The binder covers a surface of Tubby C 2, a protein from Eubacteriales, where short helices, strands and loops meet and aromatic side chains lie among charged ones. The binder itself is a 67-residue miniprotein with two helices.

Target sequence: MAKLFIKAQDLEEYDSVRVFNERGKEVYYTKDDFIATGHRIKIFLADTISECAYVQEKYGREGSYFEFAARDKFGTVERDTMSRLQRYVIDYDEDLEVEGDGFSWRYVLYRGALPMMTVRNENYLIPGQALNMCETYIMDFDVDSDVLIGLAFALALYALNKYGDFY

Starting binder sequence: PEEFSSDEGYRAALKQFESALRFNEENIRRLEAAGGGAENEEILRGLRAKRARLRAAIERVRARLAQ

Predicted complex (target, then binder):
Amino acid sequence: MAKLFIKAQDLEEYDSVRVFNERGKEVYYTKDDFIATGHRIKIFLADTISECAYVQEKYGREGSYFEFAARDKFGTVERDTMSRLQRYVIDYDEDLEVEGDGFSWRYVLYRGALPMMTVRNENYLIPGQALNMCETYIMDFDVDSDVLIGLAFALALYALNKYGDFY
Amino acid sequence: PEEFSSDEGYRAALKQFESALRFNEENIRRLEAAGGGAENEEILRGLRAKRARLRAAIERVRARLAQ
């Protein structure tokens, strides 16, 4: 079981944010950038220049969609334009489905019938931080091998909701 | 029918779209100041089209929240 934490304000204000574990240690950091082919969020191991995952905006016939990738794992997420509800279509090796609200960071990513990642939005004080409690995005994982690809997915859904077409 | 499950969803969407608009407008300003070429003009056309869609989405979400 593992947890990741992102301060919501940092994600909105900066093009590079820190990702913490439950002990308050930075384990990853991001860099968000706009390039000629769309937005890209690079994910690095903390204290390195080693890119270990990414999110990349792509353009298809029905608008923007987003790749998410970590090591040998890869998928895409796009908005389901046939639904009246905020639904997503995910193309990945396993059957992934979002239940909840991606805009407010309150959802569960299911792999089949089992939760893969649970995402919460709470006022929280990350252990060891000098800052006051703040709005914090919290990602919970049962399986350690899901952590990096799950982080990439969470950032892809964020990018889709922020930068993708909205109808 | 609701686009989002709650008012919190609509408020979160508004925050994200307003942020995206600010980035879009800064990119437009930077490329306009840098001067033209066929490549920059094509990029600017795309950015300006996105600006229009973002403004429309923001107005729609604001109207829904005002109900």

All structures and binding effects described here are computed, and none has been tested by experiment. Each mutant is made from, and compared with, the running best, which is initially the starting design. Edited positions always belong to the binder.

Phe4His scores below the starting design. It replaces a hydrophobic ring in the N-terminal loop with a smaller, more polar one. Neither design can be placed reliably on the target, so no contact can be held responsible.

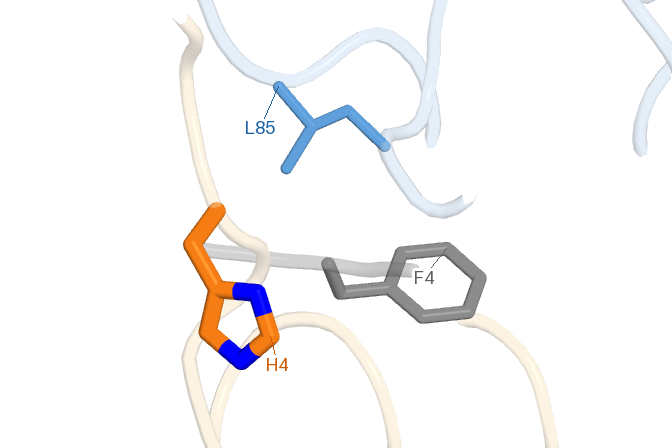
Phe4His near target Leu85, with the old binder overlaid on the new pose, the old side chain in gray, the new one in orange and the target in blue. Here and below, any dashes link polar atoms that lie close in one sampled model; the discussion ignores those that don't recur across predictions.

Ser6Leu, in the same loop, is also inferior by the score. A small hydroxyl side chain gives way to a branched hydrocarbon, but the binding geometry stays too uncertain to explain the decline.

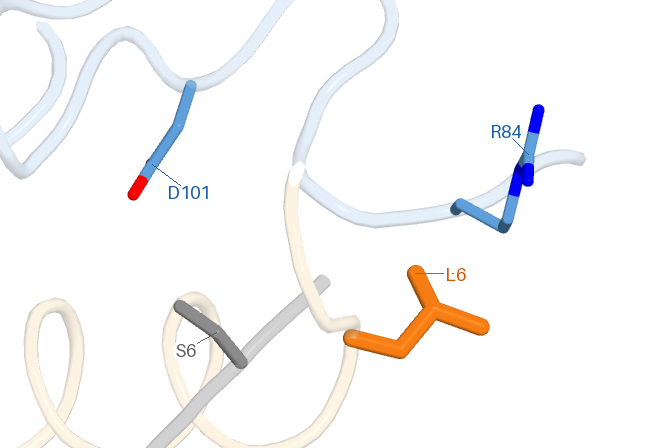
Ser6Leu with target Arg84 and Asp101.

Together, Glu3Leu and Phe17Gln are expected to reduce affinity. The loop loses a charge and the first helix loses an aromatic ring. There is no dependable model of this complex, and the two effects cannot be separated.

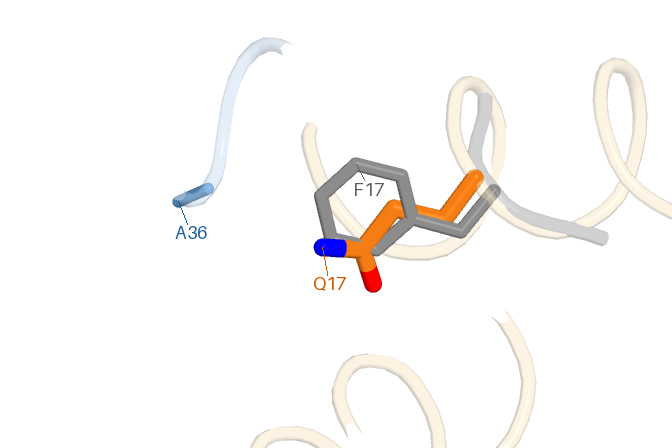
Phe17Gln near target Ala36, with the old binder overlaid on the new pose.

The mutant combining Pro1Leu and Lys50Gly scores below the running best. Glycine may destabilize the second helix, although neither edit is tested alone and the interface remains unresolved.

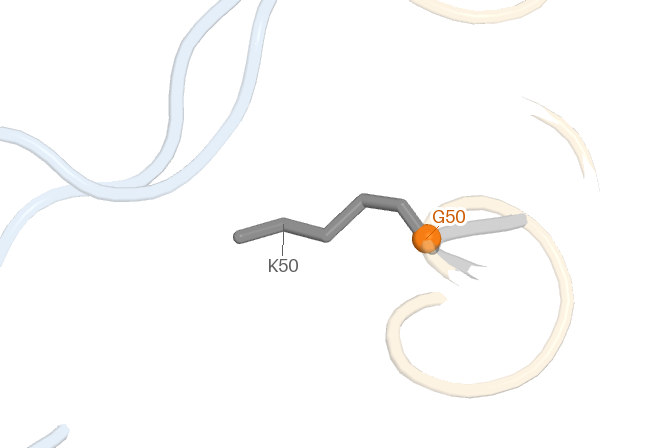
Lys50Gly, with the old binder overlaid on the new pose and no target residue near enough to draw.

Glu3Arg is likewise inferior by the score. Reversing this loop charge yields no well-defined complex to interpret, and the starting design remains the running best.

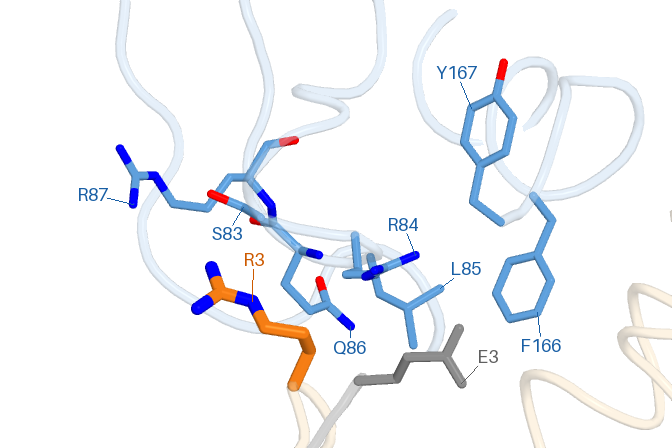
Glu3Arg beside target Ser83 through Arg87, Phe166 and Tyr167.

Glu26Arg, a charge reversal in the first helix, scores far above the starting design. The binder now takes a well-defined position, with Arg26 just grazing target Glu13 and Asp15. Such light contact suggests that the benefit is mainly electrostatic: these two acids would repel a glutamate and attract an arginine, even without a close salt bridge. This mutant becomes the running best.

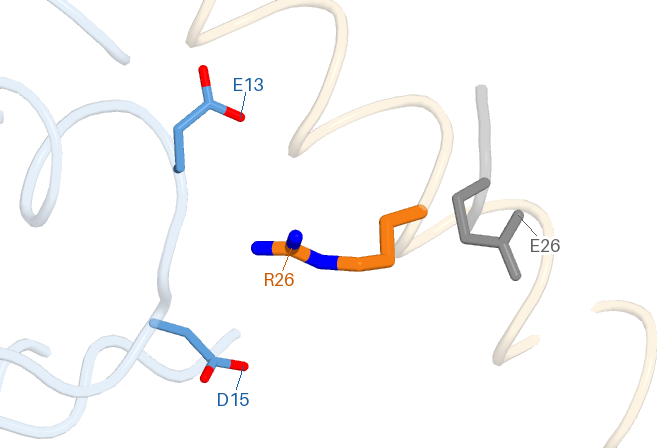
Glu26Arg with target Glu13 and Asp15.

Glu8Asp with Ala12Arg is expected to reduce affinity greatly. In the running best, Glu8 forms a salt bridge with target Arg106, and Ala12 rests against target Phe103 and Ser104. The mutant no longer docks convincingly. Aspartate may be too short for the bridge, or arginine may crowd the alanine's site and bring a like charge near target Arg106. Either edit could be responsible.

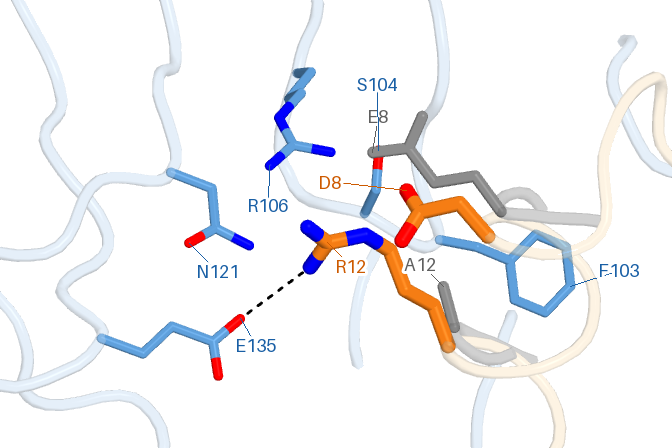
Glu8Asp and Ala12Arg among target Phe103, Ser104, Arg106, Asn121 and Glu135.

Ala20Val is far inferior by the score. Ala20, in the first helix, lies against target Lys162, and with valine the binder's placement becomes uncertain. The two extra methyl groups probably prevent a close approach, and valine is also less favorable in a helix.

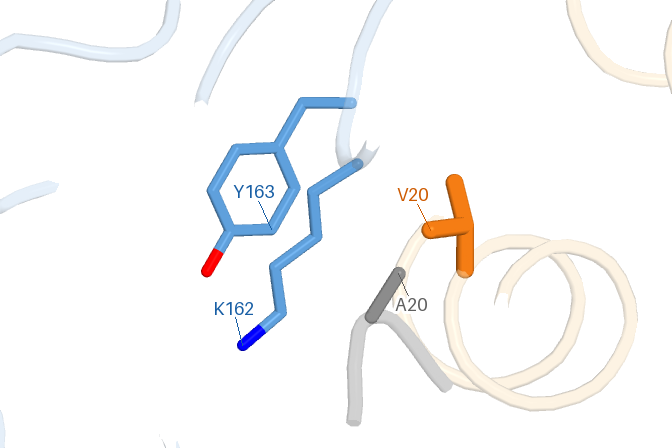
Ala20Val with target Lys162 and Tyr163.

Further along that helix, Asn27Trp scores below the running best. Asparagine contacts target Phe34, while tryptophan reaches target Asp33 as well. Binder Lys15, Ala20 and Phe23 gain contacts too, but Phe23 leaves target Glu13, Pro1 leaves target Arg84, and Glu3 loses a backbone hydrogen bond to target Gln86. The large ring appears to shift the binder at a cost that the added packing does not repay.

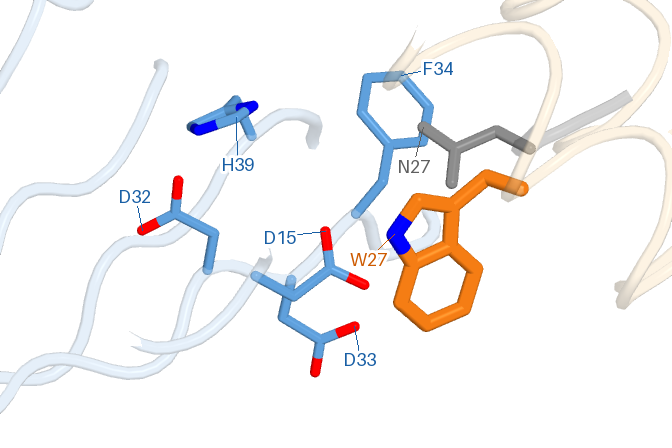
Asn27Trp with target Asp15, Asp32, Asp33, Phe34 and His39.

Glu2Leu is expected to enhance affinity. Glutamate at this loop position only brushes target Arg84, whereas leucine nestles against target Leu85, Gln86 and Phe103, a largely hydrophobic patch that plausibly suits it better. The loop also adjusts, trading the Pro1 contact with target Arg84 and the Glu3 bond to target Gln86 for a hydrogen bond between the backbones of Glu3 and target Arg84. Leu2 is carried forward with Arg26.

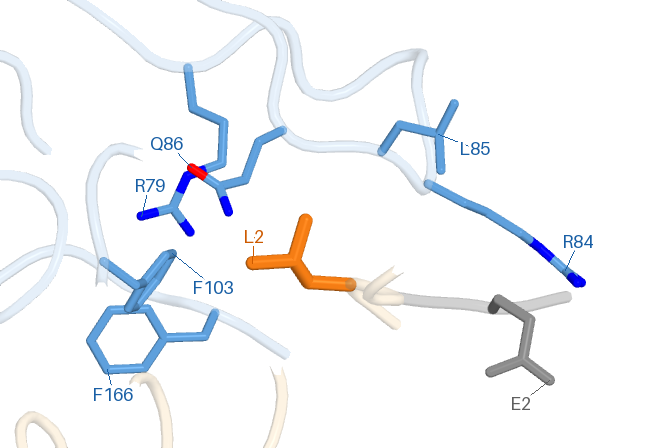
Glu2Leu with target Arg84, Leu85, Gln86 and Phe103, the old binder overlaid on the new pose.

Glu3Asp scores level with the running best. Aspartate keeps the backbone hydrogen bond to target Arg84 but gives up glutamate's packing and salt bridge with that residue, and binder Ala13 loses contact with target Phe103. The side-chain interactions at position 3 therefore seem to add little. Glu3 is retained.

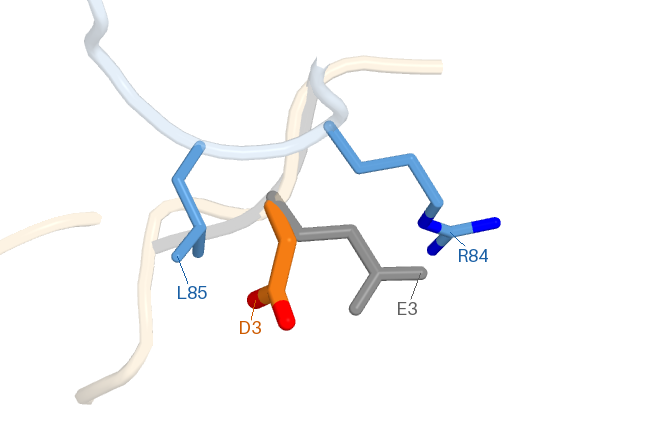
Glu3Asp with target Arg84 and Leu85.

Phe23Tyr scores far below the running best. From the first helix, Phe23 touches target Glu12, Glu13, Tyr14, Asp15, Lys162 and Tyr163. Tyrosine keeps only Tyr163 and adds target His39, while binder Asn27 loses target Phe34. A likely explanation is that the site cannot accommodate the added hydroxyl, which displaces the whole ring.

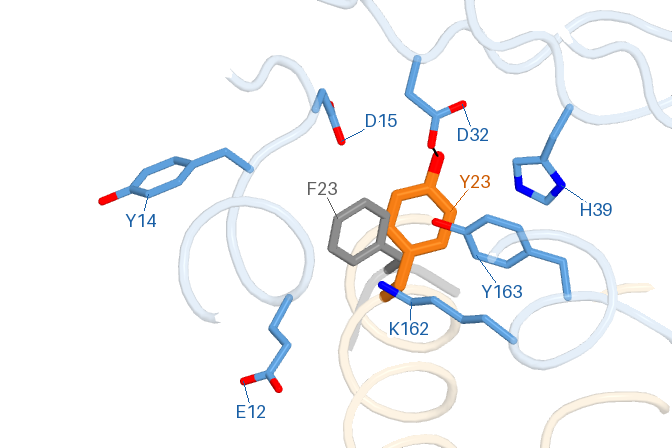
Phe23Tyr among target Glu12, Tyr14, Asp15, His39, Lys162 and Tyr163.

One helical turn away, Ser19Gln is expected to reduce affinity sharply. Serine forms hydrogen bonds to the backbone of target Glu12 and to target Lys162. Glutamine touches both residues but bonds to neither, and binder Phe23 loses target Glu13, Asp15 and Lys162. New contacts, including a salt bridge from binder Lys50 to target Glu57, do not compensate. The longer side chain probably pries apart a closely fitted region.

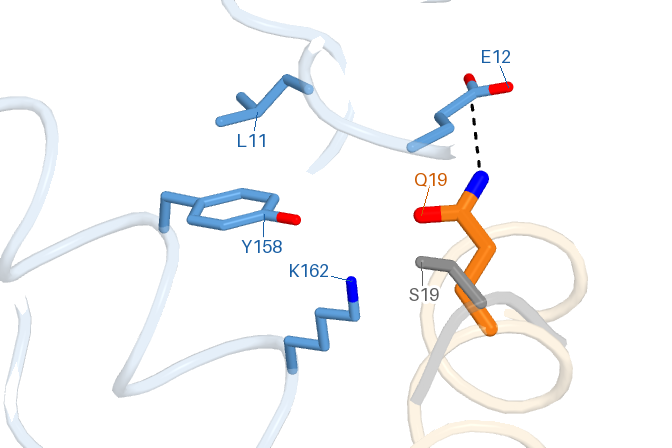
Ser19Gln with target Leu11, Glu12, Tyr158 and Lys162.

The mutant carrying Gly9Gln and Leu31Phe, at opposite ends of the first helix, is superior by the score. Gln9 settles against target Asp101, which glycine scarcely reaches, and Phe31 meets target Phe34, whereas leucine has no consistent partner. Binder Arg30 also gains a salt bridge with target Asp33 and a hydrogen bond to the backbone of target Phe34. Aromatic packing and a steadier helix may both help, but neither edit can be credited alone. Both enter the running best.

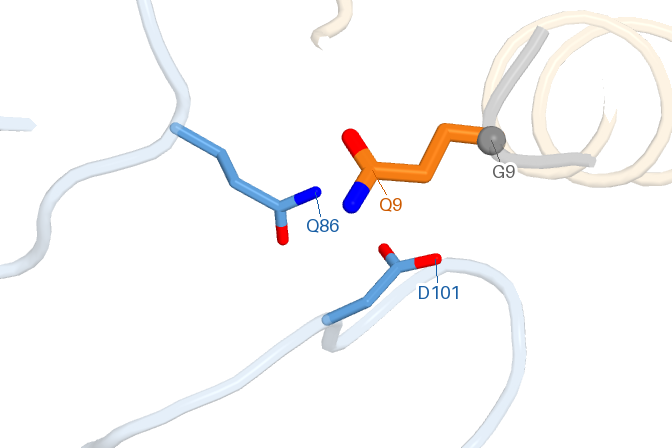
Gly9Gln with target Gln86 and Asp101.

Phe23Val is inferior by the score. Of the ring's target partners, valine retains only Tyr163. Binder Arg26 exchanges its hydrogen bond to the backbone of target Glu13 for a salt bridge with target Asp15, and Leu2 gains target Phe166, but binder Ser19 and Arg53 both lose packing. Valine seems too small to span the site that phenylalanine fills.

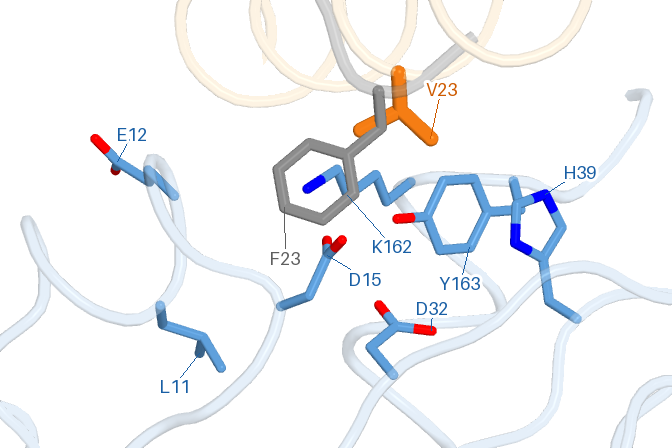
Phe23Val among target Glu12, Asp15, His39, Lys162 and Tyr163.

Glu3His leaves the expected affinity essentially unchanged. Histidine replaces the salt bridge to target Arg84 with packing against target Leu85, and the backbone hydrogen bond persists. As with aspartate, the salt bridge appears dispensable. The edit is not carried forward.

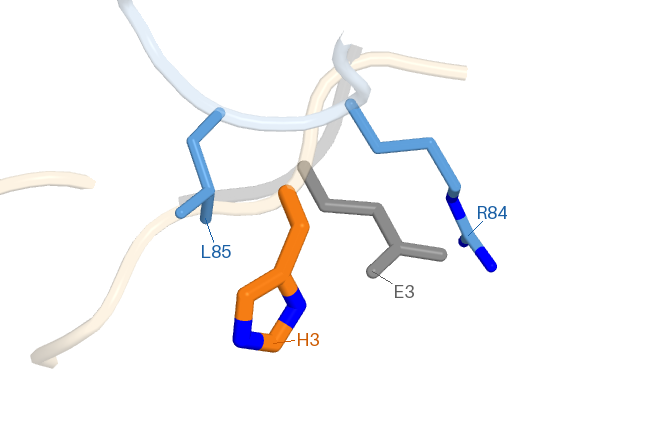
Glu3His with target Arg84 and Leu85.

The best design overall carries Glu2Leu, Gly9Gln, Glu26Arg and Leu31Phe. It scores far above the start, and its interface is modeled with confidence.

Final binder sequence: PLEFSSDEQYRAALKQFESALRFNERNIRRFEAAGGGAENEEILRGLRAKRARLRAAIERVRARLAQ

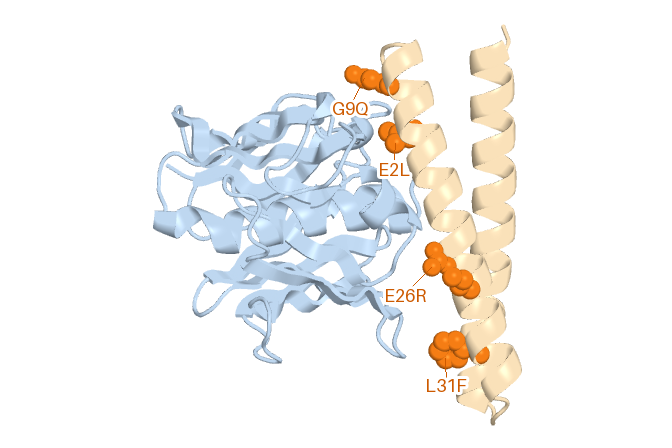
The final complex, with the target in pale blue, the binder in pale orange and the side chains that differ from the start as orange spheres.

Against this target, the predictions favor a closely fitted first helix with phenylalanine at position 23, a small hydrogen-bonding serine at 19 and alanine at 20, together facing target Glu12 through Asp15, Lys162 and Tyr163. They strongly prefer arginine to glutamate at 26, beside the target's acids. Hydrophobic side chains suit the flanks: binder Leu2, Phe4, Ala12, Ala13 and Phe17 surround target Phe103, while binder Phe31 and Leu47 join Asn27 on target Phe34. Salt bridges complete the modeled interface, from binder Glu8 to target Arg106, and from binder Lys15, Arg30 and Arg53 to target carboxylates.

Position 3 tolerates glutamate, aspartate or histidine, each of which preserves its backbone hydrogen bond. The predictions disfavor added bulk at 19, 20 and 27, tyrosine or valine at 23, and the pairing of aspartate at 8 with arginine at 12.